Residue replacements in a minibinder against an archaeal DUF59 protein

The target was a DUF59 domain-containing protein from Archaea.

Target sequence: MSTRSYAKLQRQVAEVFANWQDPHGRGSLNENGDLKGIEISESGQIRMAINPAHPHCPCCLIDFRDLRTTLLKNKRINSVEINIIGIPANNRWANAINE

Starting binder sequence: GPKKEKHIKKAEKYYRQLLALLKNKYINSEEFKKILKAFHKLMRKFDEDNDFAKHYAAWLKFASKNDKINKSKIKIVLSFYYENALDAIKKQ

Folding the sequences together gives this model.
Amino acid sequence: MSTRSYAKLQRQVAEVFANWQDPHGRGSLNENGDLKGIEISESGQIRMAINPAHPHCPCCLIDFRDLRTTLLKNKRINSVEINIIGIPANNRWANAINE
Amino acid sequence: GPKKEKHIKKAEKYYRQLLALLKNKYINSEEFKKILKAFHKLMRKFDEDNDFAKHYAAWLKFASKNDKINKSKIKIVLSFYYENALDAIKKQ
């Protein structure tokens, strides 16, 4: 995509994270420390690393899946992969979140 | 082994029964709870971390009674619960 479209995409993703409230009231995704890394490609691919604070919480599993779904509503985003780190069964979490 | 296969088949039966109940317009919450209790009892045999089974079963029970929770979300959590059951049984 163009340089302007890429910059706009980065700002739109940052807005989502700034407003994405934690189910347990630990602030936004920008504040709570769960997001450990993000890569946004110029082709509209997003790869994220999340370390969940609550490894046995169904609400958190759903919340990360809702985050992925919300990001995919942006027509400039072609794929979202959320990798789960730092907890037991992290691959199973990622499978449930990413479909 | 044959013990693992019996438990895997039982877990699959419970999973399919719960999925079938989610296909109805309104969830029969009493039947859902009955099957979920049996599935949870199976999970307790294999789940060394009792917190997982407890929290997921409690959420699924609550969700089956709550009209505001989208059935697609219930299916996601149920699928995750089932996959963890299979993993726990296979590790024995």

All structures and binding outcomes described here came from computation, not experiment.

Trial 1 changed Tyr56 to Arg in the binder's third helix, where the ring lay against the target's His56, Cys57 and Pro58. The replacement was predicted to render the binder less potent than the incumbent, the best design so far. The variant could not be placed reliably on the target. A flexible, charged chain was probably a poor substitute for a broad aromatic face.

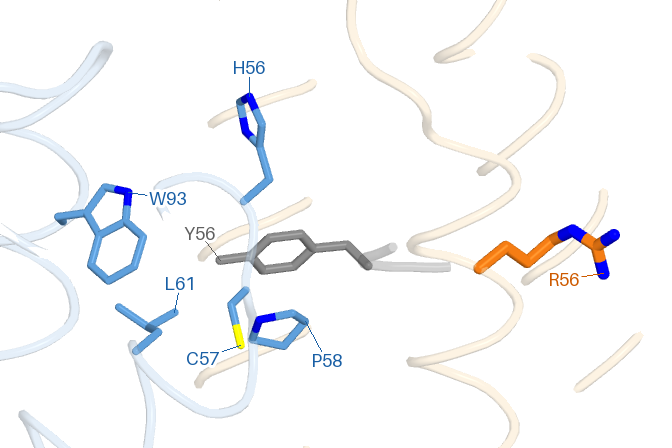
Tyr56 to Arg, overlaid on the earlier design's pose, with the old side chain gray, the new one orange and target His56, Cys57, Pro58, Leu61 and Trp93 blue. Throughout, dashed lines are the polar contacts of just the one model drawn; the text follows the consensus of the predictions, so the two can differ.

Trial 2 changed Asp87 to Pro in the fourth helix, where the aspartate formed a salt bridge with target Arg92. Predicted affinity roughly matched the incumbent's, and Asp87 stayed. Proline still touched Arg92 but lost the bridge, suggesting that this charge pair was dispensable.

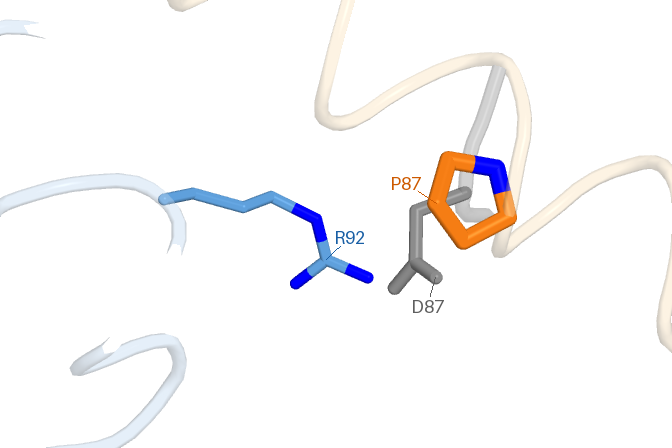
Asp87 to Pro beside target Arg92.

Trial 3 changed Lys73 to Leu. This fourth-helix lysine rested against the target's Ile62 and formed a salt bridge with its Asp66. The variant's modelled affinity sank below the incumbent's, and no dependable binding geometry emerged. Lysine probably suited this spot by offering both a hydrocarbon stem and a positive tip, the latter missing from leucine.

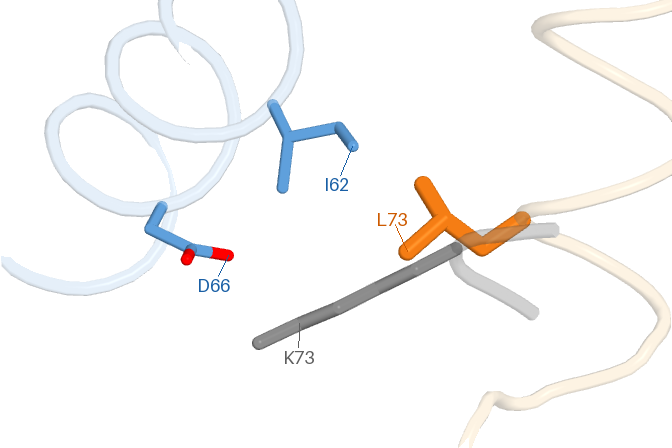
Lys73 to Leu beside target Ile62 and Asp66.

Trial 4 changed Glu83 to Leu at a fourth-helix position touching target Arg92. This left the binder neither more nor less potent in the prediction, and it was not retained. Leucine kept the contact, apparently without needing a charge, while binder Trp59 lost touch with target Ile62.

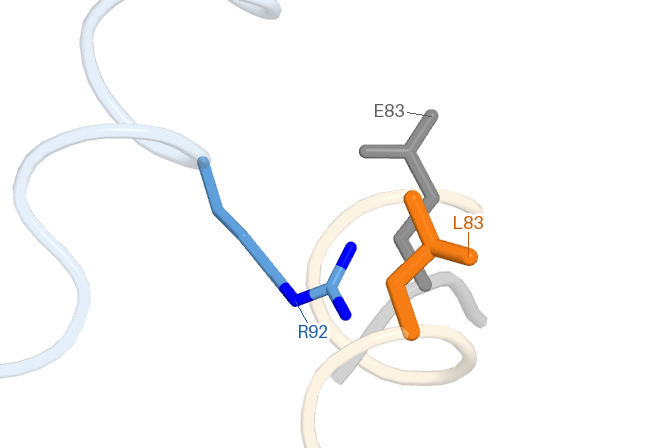
Glu83 to Leu beside target Arg92.

Trial 5 changed His55 to Glu in the third helix, where the histidine only grazed target His56 and Pro58. With Glu55 on the binder, predicted affinity increased, and the variant became the incumbent. Glutamate was equally peripheral, so the contacts did not explain the gain.

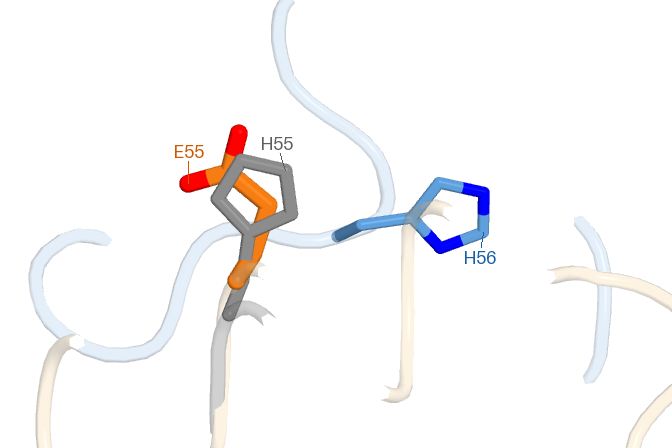
His55 to Glu near target His56.

Trial 6 changed Ser79 to Lys at a fourth-helix position with no consistent target contact. The variant's computed affinity rose above the incumbent's, and Lys79 was carried forward. The longer, positive side chain formed a salt bridge with target Glu99, which probably outweighed the loss of a contact between binder Phe80 and target Ala96.

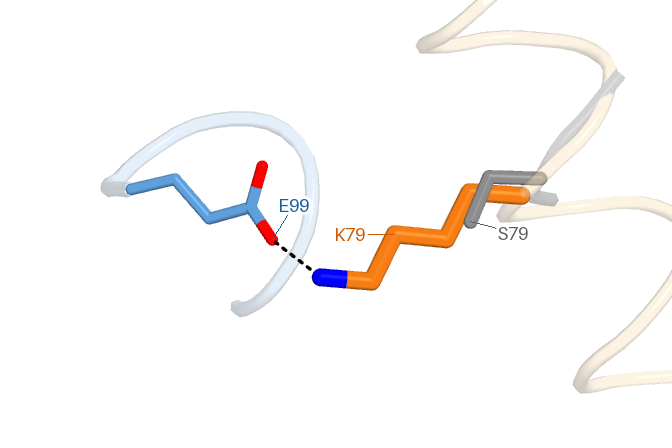
Ser79 to Lys beside target Glu99.

Trial 7 changed Phe80 to Val. The ring projected from the fourth helix against target Leu61, Arg92 and Trp93. The replacement was predicted to render the binder far less potent. Valine reached only Leu61. Binder Tyr56 traded the target's His56 and Cys57 for its Leu61 and a hydrogen bond to its Trp93, and binder Phe52 met target Ala89. Removing the ring probably left a gap that this rearrangement could not make up for.

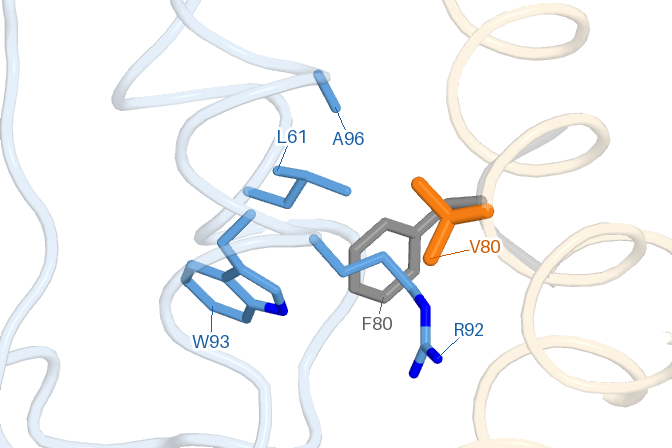
Phe80 to Val among target Leu61, Arg92, Trp93 and Ala96.

Trial 8 combined Phe52 to Asn, in the third helix, with Val77 to Thr, in the fourth. The phenylalanine had touched target His56, and the valine target Pro58 and Ile62. Predicted affinity decreased relative to the incumbent. Asn52 kept its contact and added a hydrogen bond to His56, but Thr77 only brushed its partners, and binder Tyr56 exchanged target His56 for Leu61. Weaker nonpolar packing was a plausible cause, though neither replacement could be blamed individually.

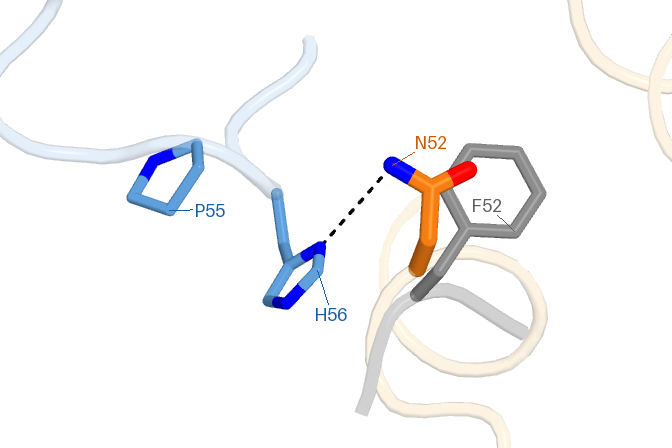
Phe52 to Asn beside target Pro55 and His56.

Trial 9 changed Glu83 to Ala. In the incumbent, this glutamate both lay against target Arg92 and formed a salt bridge with it. The variant's modelled affinity fell below the incumbent's. Alanine scarcely reached the arginine. Since leucine had been tolerated earlier, side-chain length probably mattered more than charge.

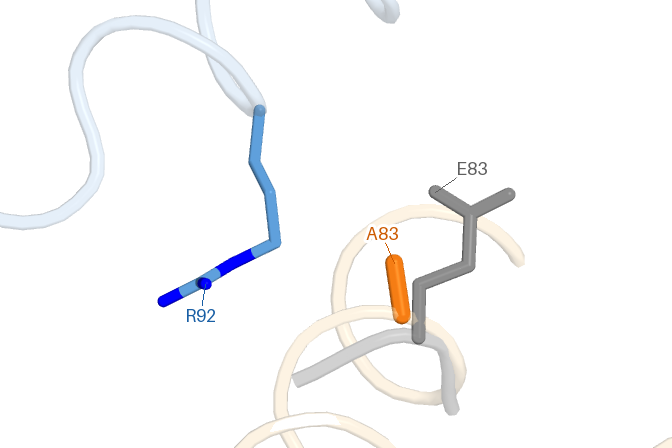
Glu83 to Ala near target Arg92.

Trial 10 changed Ile76 to Ala in the fourth helix, where the isoleucine leaned on target Arg65. The binder was predicted to become far less potent. Alanine still touched Arg65, but a lone methyl group presumably buried too little of the arginine's hydrocarbon stem.

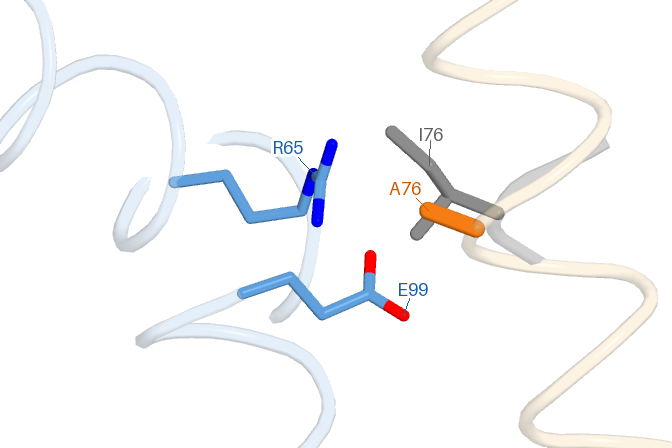
Ile76 to Ala near target Arg65 and Glu99.

Trial 11 changed Ile76 to Val at the same contact with target Arg65. With Val76 on the binder, predicted affinity increased, and the variant became the incumbent. The contact partner was unchanged. Together with the alanine result, this suggested a narrow size preference, with valine supplying branched, nonpolar bulk and fitting more easily than isoleucine.

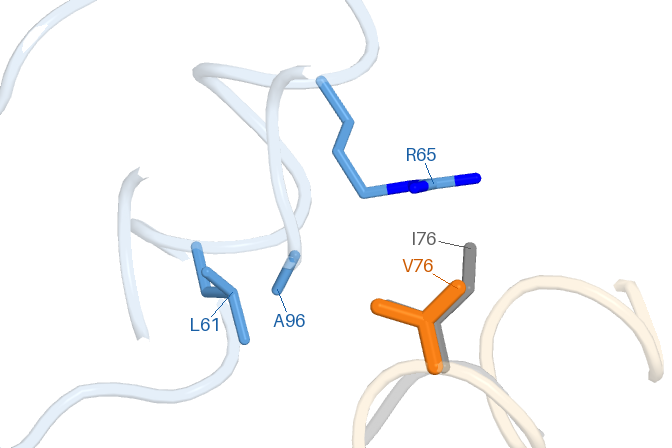
Ile76 to Val among target Leu61, Arg65 and Ala96.

Trial 12 combined Glu55 to Arg with Asn84 to Thr. The glutamate by then touched target His56, and the fourth-helix asparagine lay against and hydrogen-bonded to target Arg92. The variant's computed affinity rose above the incumbent's, and both replacements were carried forward. Arg55 still touched His56, and Thr84 kept only the hydrogen bond. Binder Asp51 took over hydrogen bonding to His56 from the loop residue Asp49, which lost contact, while target Ile62 gained binder Val76 and lost binder Trp59. These shifts may have improved the fit, but neither replacement could be credited alone.

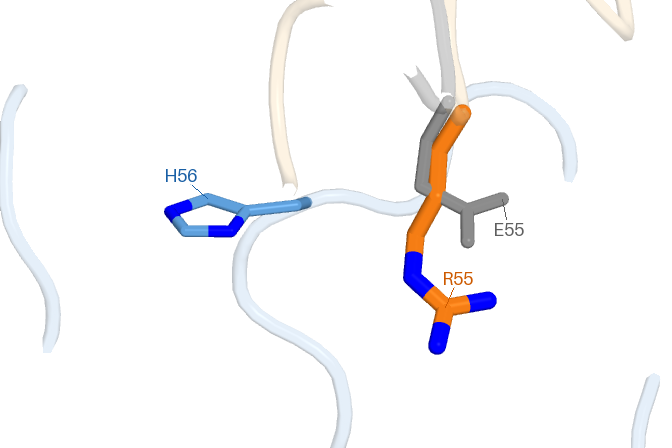
Glu55 to Arg beside target His56.

Trial 13 changed Lys75 to Arg at a fourth-helix position lacking any lasting target contact. The binder was predicted to be neither more nor less potent, and Lys75 stayed. Arginine found no steady partner either, as might be expected for a like-charged exchange outside the interface.

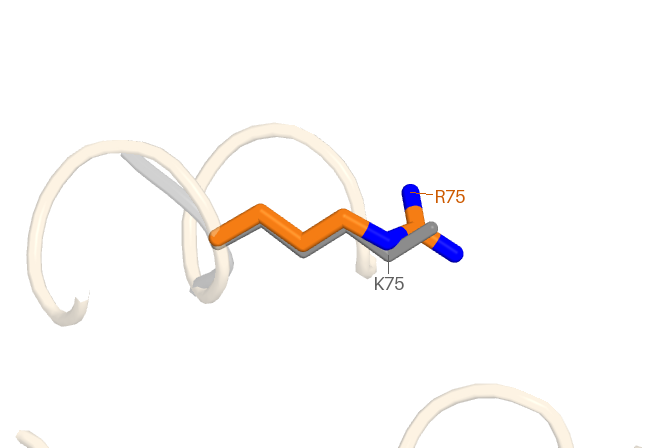
Lys75 to Arg, with no target residue near enough to be drawn.

Trial 14 changed Val77 to Ile, where the valine met target Pro58 and Ile62. Predicted affinity about matched the incumbent's, so valine remained. Isoleucine additionally reached target Leu61, while binder Asp51 touched target His56 without its hydrogen bond. The nonpolar patch seemed to accept the extra carbon without net benefit.

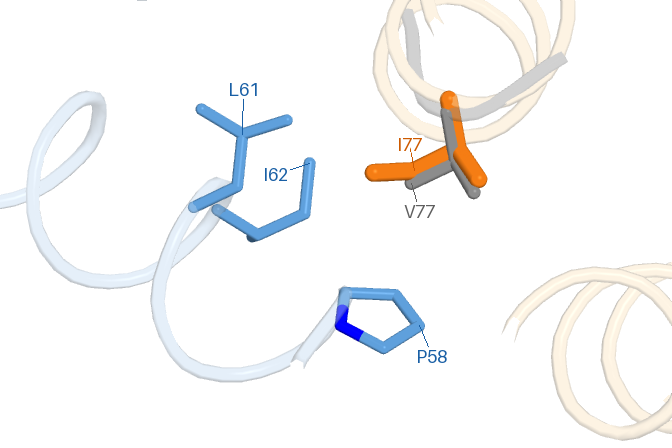
Val77 to Ile among target Pro58, Leu61 and Ile62.

Trial 15 combined Lys73 to Trp with Val76 to Ile. The lysine had engaged target Ile62 and Asp66, and the valine target Ile62 and Arg65. The variant's modelled affinity sank far below the incumbent's. Trp73 touched both of lysine's partners but could form no salt bridge, Ile76 reached only Arg65, and binder Asp51 lost its hydrogen bond to target His56. Earlier trials had favored both lysine and valine here, so each replacement may have contributed.

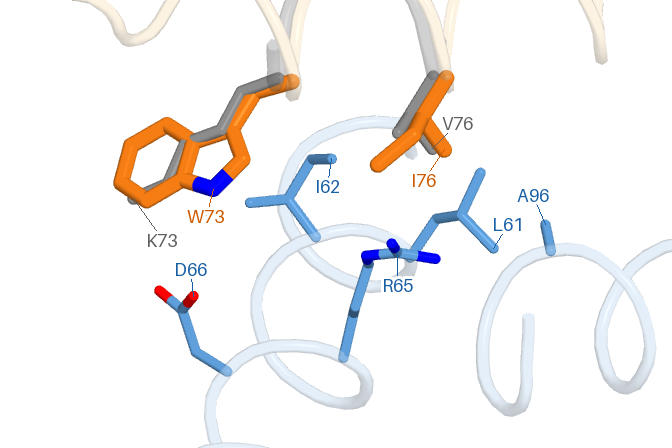
Lys73 to Trp and Val76 to Ile among target Leu61, Ile62, Arg65, Asp66 and Ala96.

Trial 16 changed Trp59 to Tyr in the third helix, where the indole lay against target Pro58. Predicted potency was essentially unaltered, and Trp59 stayed. Tyrosine kept that contact and added target Cys59, suggesting that either aromatic ring could cover the proline.

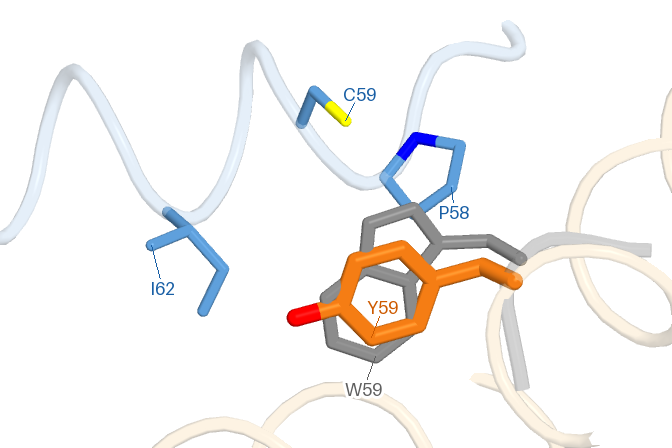
Trp59 to Tyr near target Pro58, Cys59 and Ile62.

The best design overall came from trial 12 and carried His55 to Arg, Ile76 to Val, Ser79 to Lys and Asn84 to Thr. Its interface was modelled with confidence, and its predicted binding was far better than the starting design's.

Final binder sequence: GPKKEKHIKKAEKYYRQLLALLKNKYINSEEFKKILKAFHKLMRKFDEDNDFAKRYAAWLKFASKNDKINKSKIKVVLKFYYETALDAIKKQ

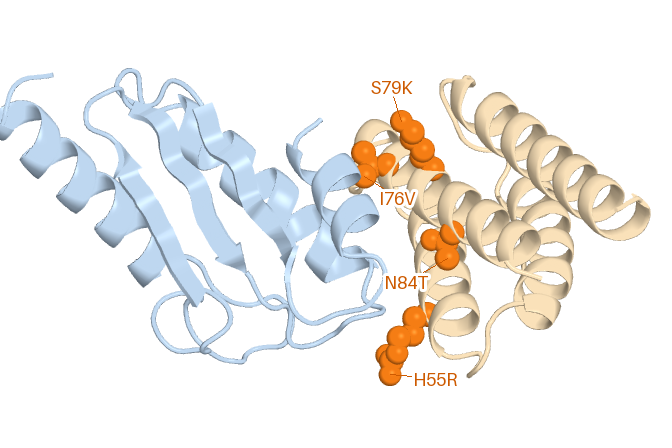
The final complex, with the target pale blue, the binder pale orange and side chains differing from the start as orange spheres.

The predictions favored a largely nonpolar centre formed by the binder's third and fourth helices. It comprised Phe80 against target Leu61, Arg92 and Trp93, Tyr56 along target His56 to Pro58, and tryptophan or tyrosine at binder position 59 over Pro58. Beside these, binder position 76 preferred valine against target Ile62 and Arg65, and position 77 accepted valine or isoleucine against target Pro58 and Ile62.

Around that centre, the predictions favored Lys73 paired with target Asp66, and glutamate or leucine at binder position 83 to reach target Arg92. Lys79 also helped, although its bridge to target Glu99 was not among the final contacts. Binder Asp51, Phe52 and Arg55 surrounded target His56, while Thr84 and the more dispensable Asp87 met target Arg92. The changes to avoid, by these predictions, were shrinking Phe80, placing alanine at binder positions 76 or 83, substituting arginine for Tyr56, removing the charge of Lys73, and making binder positions 52 and 77 polar together.